User: The target is 6-O-methylguanine-DNA methyltransferase, a DNA repair protein, from Debaryomycetaceae yeast. Where does this antibody Fv sit on it?

Target: MKITDESKVFYHSVYALIGKIPYGKVTSYGHIAYLLNRPQNSRLVGSSLKHLKFIAESLNREANPEDIIEPESVPWWRVISSAGKISPRGNSDNESRQARFLREEGVEVSNAYRIDLEKYGWFPDEVDF

Starting design: VH: EVQLVQSGAEVKKPGSSVKVSCKASGYSSDIYKLSWVRQAPGQGLEWMGEILPMFGTAYYAQKFQGRVTITADESTSTAYMELSSLRSEDTAVYYCARPGGLMDIGLAYWGQGTLVTVSS VL: NFMLTQPHSVSESPGKTVTISCTRSSGSIERSYVQWYQQRPGSAPTTVIYRNNERPSGVPDRFSGSIDSSSNSASLTISGLKTEDEADYYCQSWDDIDEVEVFGGGTKLTVL

The two are predicted to dock like this:
Amino acid sequence: MKITDESKVFYHSVYALIGKIPYGKVTSYGHIAYLLNRPQNSRLVGSSLKHLKFIAESLNREANPEDIIEPESVPWWRVISSAGKISPRGNSDNESRQARFLREEGVEVSNAYRIDLEKYGWFPDEVDF
Amino acid sequence: EVQLVQSGAEVKKPGSSVKVSCKASGYSSDIYKLSWVRQAPGQGLEWMGEILPMFGTAYYAQKFQGRVTITADESTSTAYMELSSLRSEDTAVYYCARPGGLMDIGLAYWGQGTLVTVSS
Amino acid sequence: NFMLTQPHSVSESPGKTVTISCTRSSGSIERSYVQWYQQRPGSAPTTVIYRNNERPSGVPDRFSGSIDSSSNSASLTISGLKTEDEADYYCQSWDDIDEVEVFGGGTKLTVL
Repeated sequence: MKITDESKVFYHSVYALIGKIPYGKVTSYGHIAYLLNRPQNSRLVGSSLKHLKFIAESLNREANPEDIIEPESVPWWRVISSAGKISPRGNSDNESRQARFLREEGVEVSNAYRIDLEKYGWFPDEVDF
Repeated sequence: EVQLVQSGAEVKKPGSSVKVSCKASGYSSDIYKLSWVRQAPGQGLEWMGEILPMFGTAYYAQKFQGRVTITADESTSTAYMELSSLRSEDTAVYYCARPGGLMDIGLAYWGQGTLVTVSS
Repeated sequence: NFMLTQPHSVSESPGKTVTISCTRSSGSIERSYVQWYQQRPGSAPTTVIYRNNERPSGVPDRFSGSIDSSSNSASLTISGLKTEDEADYYCQSWDDIDEVEVFGGGTKLTVL
């Protein structure tokens, strides 16, 4: 996969914004895209999380030490579908891992991987970068 | 300047398939997303689906699910839309379109269109 | 997903002003940016407004866009109408719930 300078800015912004999601709260891929003023790019947000390790390694090759992205520190598990569901991707290991991380934060996750967005949702109109 | 150049017009029989190509040319910019939009004669624009070429992942409008396949070859900057089980109602001009860049909103660049005529 | 409703046709004389509406059926018009495309017969669409009210380079300033939250609609306004403005106009927005592009039905502008 090729990472361009414009896409580097986008990925850094996605990961920074995800870092602002409060502990024990969730938001949607679409809302992340909305907060970045790129609502049509919600699928790219999802892909950036699916490929977090690869993208972080690519970004880190040329990054200053202060801009290094540690994949383990990005709370990717706090991002779910707008339907309040952990997205099935044919990899049930990743789905159960996300549910476990959320449950460890006190988020109730049903056996069908559903989360009550009224109780656990974080949907601000804007955030500071 | 980005240009999207599509393959030429095609005449097809009902029940067959068509594969339209869309090649991006011009100075380098990321193809973050490429969309396919069709327009039947005298009708409006109808979104068919899109692809994220970097990831090879395609998404389809419900109406076309099961009949359309969108693919991309990032090494040649070319995307493809294949529509199977063609009917006369599929007669349309098929466009590829994309945003100007990751930061741009909307479909800034459109291909010239490919007329597909389905007739017995 | 939501629908974007446009009048089927509008007409107005050269030199006058026309406004084309685009009403969103569910959810707020402010949720996603609205684009406007111009399409002349036999040609691909071209952008005349993006991000609700911004013009691409080369689009005359007599083209303007606006949003009205109270009517849940967007508008394309063309002042100083010229005969070359005769075209079909489509609004478009992104449905961030269903993750699809939504086009309005189109408006045929006649300049007489």

Expert: The modelled site spans the target's N-terminus and first helix, a loop around Gln40, and a helical stretch that includes Arg43 and His51. Numbering is sequential along each chain. All structures and changes in binding here are predictions, not measurements.

User: What does heavy-chain D30N do as a first step?

Expert: It ranks lower than the start. In CDR-H1, Asp30 rests against target Thr4 and hydrogen-bonds to it. Asparagine has a similar shape without the charge, but the variant has no reliable pose, so its contacts are unknown.

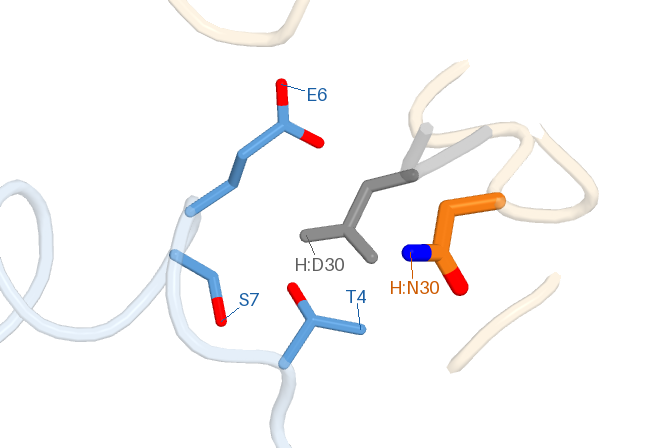
Heavy-chain D30N near target Thr4, Glu6 and Ser7, with the old side chain gray, the new one orange and target residues blue. Only one of the repeated predictions is pictured each time, with dashes for its possible hydrogen bonds; some don't hold up in repeat predictions, and the text doesn't count them.

User: And heavy-chain Y59N, in CDR-H2?

Expert: This mutation is expected to reduce affinity. Tyr59 lies against target Arg43, and a small amide probably cannot replace the ring's broad surface. That is only an inference, since the variant's placement is uncertain.

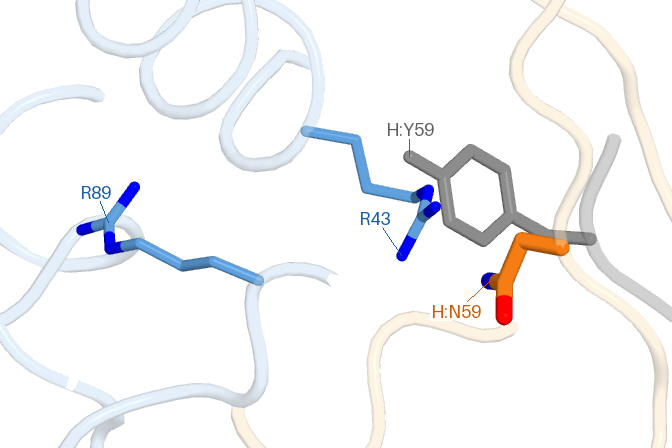
Heavy-chain Y59N with target Arg43 and Arg89.

User: What about reversing a charge with light-chain D96R?

Expert: The ranking hardly moves. Asp96 in CDR-L3 has no consistent contact, whereas arginine hydrogen-bonds to target His31 and touches Tyr34. Losses elsewhere may offset this, including the salt bridge from light-chain Glu99 to target Arg43. The start remains the best design so far.

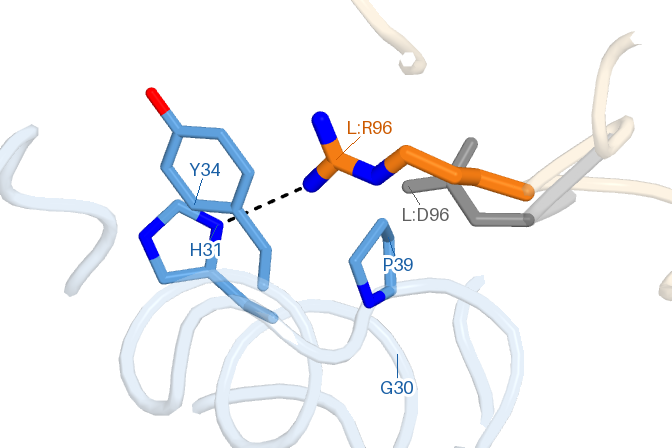
Light-chain D96R beside target Gly30, His31, Tyr34 and Pro39.

User: How does heavy-chain D30L fare?

Expert: It comes out behind in the prediction. Leucine's side chain cannot make aspartate's hydrogen bond to target Thr4, though there is no dependable pose to inspect. With asparagine also disfavored, the carboxylate itself may matter.

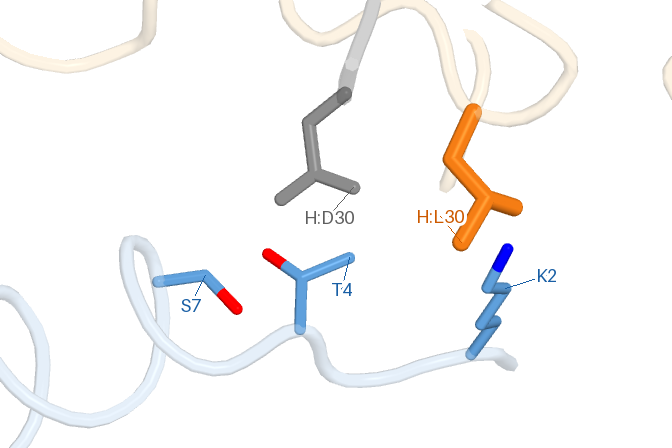
Heavy-chain D30L, overlaid on the earlier design's pose, near target Lys2, Thr4 and Ser7.

User: What happens with heavy-chain T57D?

Expert: The modelled interaction gets much stronger. Thr57 in CDR-H2 has no stable partner, but aspartate forms a salt bridge with target Lys50 and hydrogen bonds with Ser47 and His51. Matching this basic, polar patch seems to outweigh the contacts lost, such as heavy-chain Phe55's with target Leu44 and Ser47; that ring also gains target Phe54. T57D is carried forward.

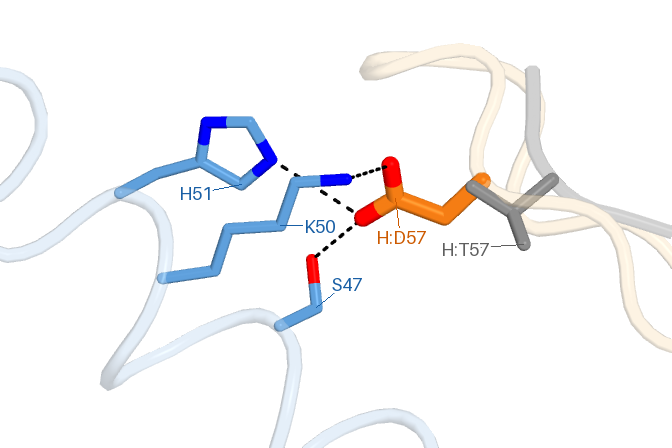
Heavy-chain T57D with target Ser47, Lys50 and His51.

User: On that background, what does heavy-chain I105M do?

Expert: Predicted affinity is about the same. Ile105 in CDR-H3 touches target Pro39 and Gln40, and the longer methionine reaches Arg38 as well. The added contact brings no evident benefit, so isoleucine stays.

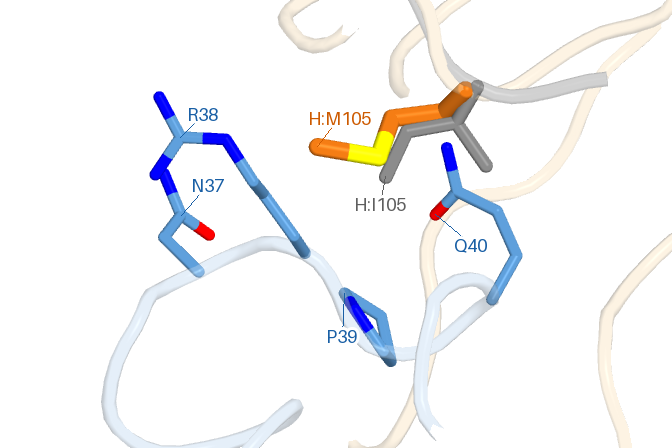
Heavy-chain I105M by target Asn37, Arg38, Pro39 and Gln40.

User: And heavy-chain L52I?

Expert: The calculation favors it. In the best design so far, Leu52 of CDR-H2 meets target Leu44; isoleucine meets both Leu44 and Arg43. Branching nearer the backbone may fit better against the arginine's aliphatic stem. New contacts also appear elsewhere, including a hydrogen bond from heavy-chain Ser29 to target Ser7. The mutation is kept.

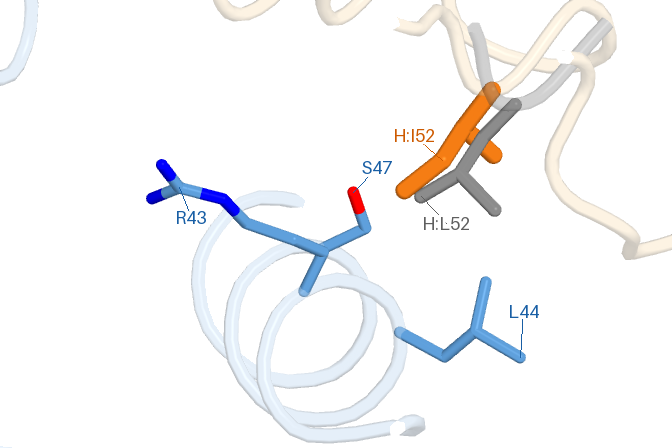
Heavy-chain L52I alongside target Arg43, Leu44 and Ser47.

User: What comes of heavy-chain P99D, in CDR-H3?

Expert: It ranks higher and joins the best design so far. Neither residue steadily touches the target, so the effect is probably indirect. Heavy-chain Asp104 gains contact with target Arg38 and hydrogen bonds to Gln40, while heavy-chain Ser29 and Leu102 lose hydrogen bonds. Removing the rigid proline may let the loop settle differently, although the new charge could also contribute.

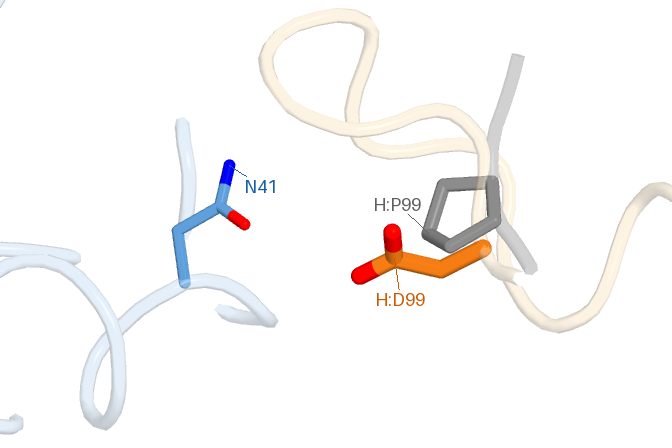
Heavy-chain P99D shown with target Asn41.

User: How about heavy-chain F55Q?

Expert: This step is expected to reduce affinity sharply. Phe55 in CDR-H2 nestles among target Met1, Ser47, His51, Phe54 and Ile55. Glutamine retains Ser47 and His51 and hydrogen-bonds to target Tyr11, but loses the nonpolar partners. A polar bond appears to be a poor trade for covering that hydrophobic patch.

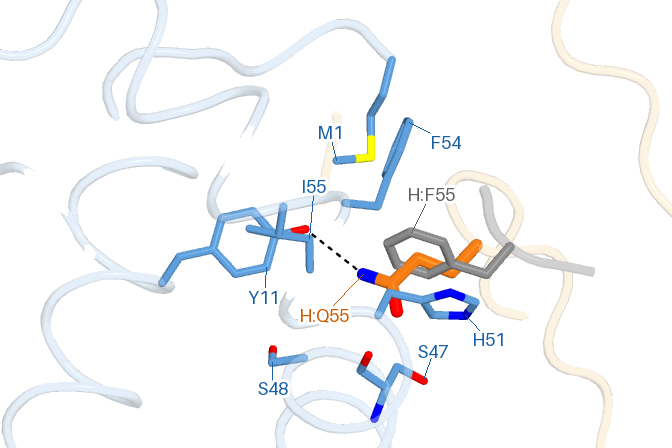
Heavy-chain F55Q amid target Met1, Tyr11, Ser47, His51, Phe54 and Ile55.

User: Does light-chain I97N change anything?

Expert: It comes out level and is not adopted. Ile97 in CDR-L3 leans on target Ser82, and asparagine keeps that contact while adding a hydrogen bond. The bond may only repay the cost of shedding water. Heavy-chain Phe55 also loses touch with target Met1.

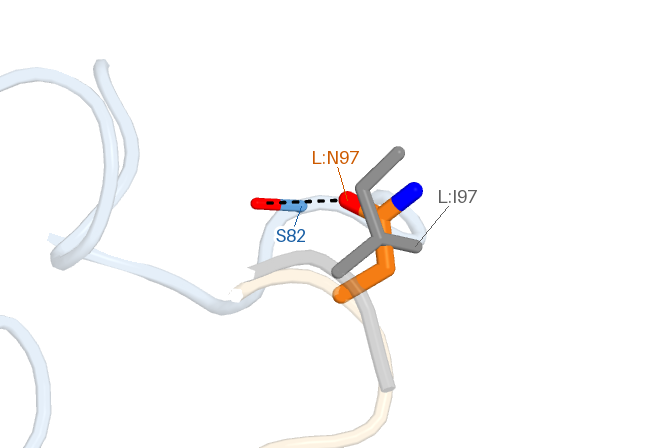
Light-chain I97N next to target Ser82.

User: Where does light-chain D96E rank?

Expert: About even with the best design so far. Asp96 now sits against target Gly30, while glutamate merely grazes Ser82. Since arginine is also neutral in the earlier background, charge here seems to matter little. Aspartate stays.

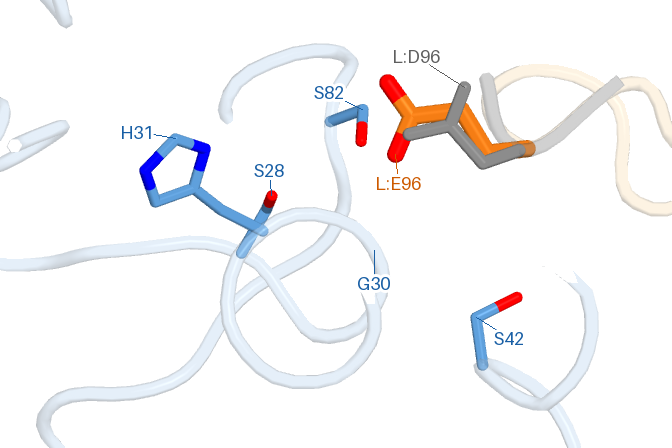
Light-chain D96E with target Gly30, His31, Ser42 and Ser82.

User: What is the effect of heavy-chain M54I?

Expert: The modelled interaction is essentially unchanged. Both side chains touch target Met1 from CDR-H2, suggesting that either hydrophobic shape serves. Contacts lost elsewhere, such as light-chain Arg31's with target Tyr34, carry no clear cost. Methionine is retained.

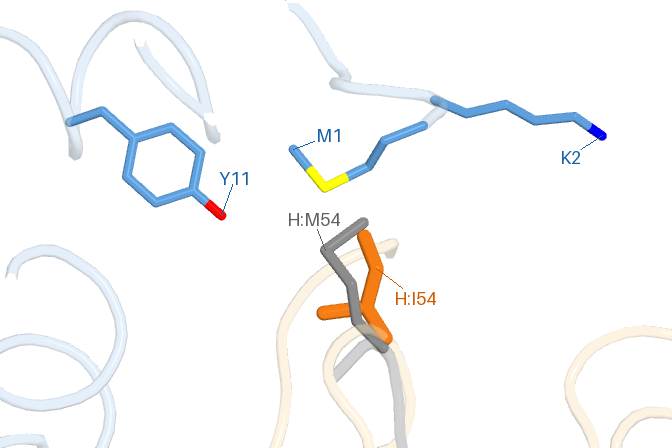
Heavy-chain M54I near target Met1, Lys2 and Tyr11.

User: And light-chain Y33T, in CDR-L1?

Expert: The calculation has no clear preference, so tyrosine stays. Its ring covers target Pro39 and Gln40, whereas threonine hydrogen-bonds to Gln40. That bond and other gains, including one from light-chain Arg51 to target Asn37, may compensate for the missing ring.

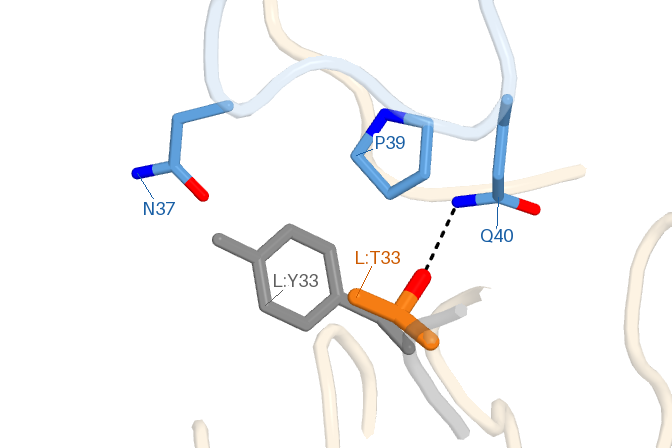
Light-chain Y33T beside target Asn37, Pro39 and Gln40.

User: What if heavy-chain D57T restores the threonine?

Expert: It falls far behind in the prediction. Asp57 makes a salt bridge to target Lys50 and a hydrogen bond to His51, while threonine only brushes Lys50. New light-chain hydrogen bonds do not make up the difference. This agrees with the forward mutation in suggesting that the charge pairing matters, and Asp57 remains.

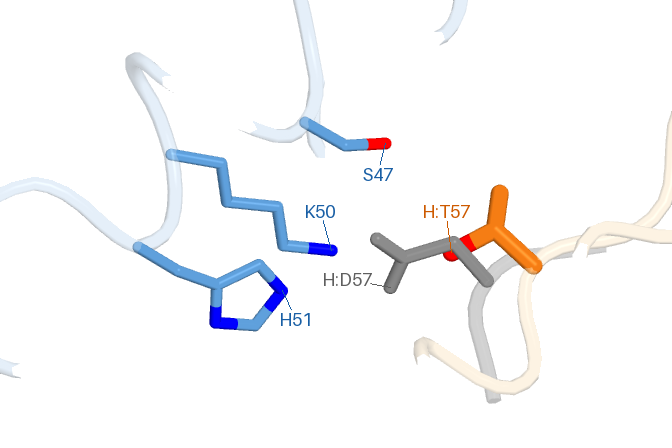
Heavy-chain D57T with target Ser47, Lys50 and His51.

User: How does light-chain W94A compare?

Expert: It is disfavored by the calculation. Trp94 in CDR-L3 spans target Gln40 and Arg43 and hydrogen-bonds to Ser42. Alanine scarcely reaches Gln40, and heavy-chain Asp104 loses a backbone hydrogen bond to that residue. A methyl group presumably replaces neither the indole's surface nor its hydrogen-bond donor.

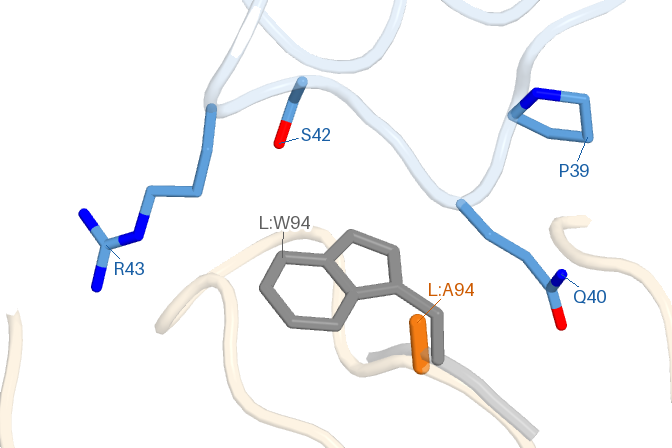
Light-chain W94A among target Pro39, Gln40, Ser42 and Arg43.

User: Which design ranks highest overall?

Expert: The one carrying heavy-chain L52I, T57D and P99D. It ranks far above the start, and its interface is predicted with confidence.

Final design: VH: EVQLVQSGAEVKKPGSSVKVSCKASGYSSDIYKLSWVRQAPGQGLEWMGEIIPMFGDAYYAQKFQGRVTITADESTSTAYMELSSLRSEDTAVYYCARDGGLMDIGLAYWGQGTLVTVSS VL: NFMLTQPHSVSESPGKTVTISCTRSSGSIERSYVQWYQQRPGSAPTTVIYRNNERPSGVPDRFSGSIDSSSNSASLTISGLKTEDEADYYCQSWDDIDEVEVFGGGTKLTVL

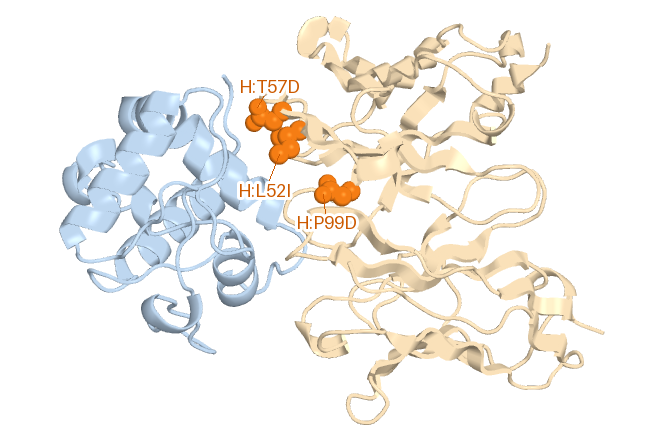
The whole final complex, with the target pale blue, the binder pale orange and side chains that differ from the start as orange spheres.

User: So what does this target want from a binder?

Expert: Most strongly, the predictions favor an acidic side chain at heavy-chain 57, facing target Lys50 and His51, and a large nonpolar one like phenylalanine at heavy-chain 55, against target Met1, Phe54 and Ile55. Around target Arg43, they favor heavy-chain Ile52 and Tyr59 and light-chain Trp94. Heavy-chain Glu50 and light-chain Glu99 form salt bridges to that arginine, though no step tests them. Aspartate is preferred at heavy-chain 30, by target Thr4, and over proline at heavy-chain 99, where it may help CDR-H3 meet target Gln40.

The calculations argue against giving up the acids at heavy-chain 30 and 57, or trading the rings at heavy-chain 55 and 59 or light-chain 94 for small or polar side chains. Heavy-chain 54 and 105 and light-chain 33, 96 and 97 tolerate the mutations tried, and an extra contact or hydrogen bond there is not by itself expected to enhance affinity.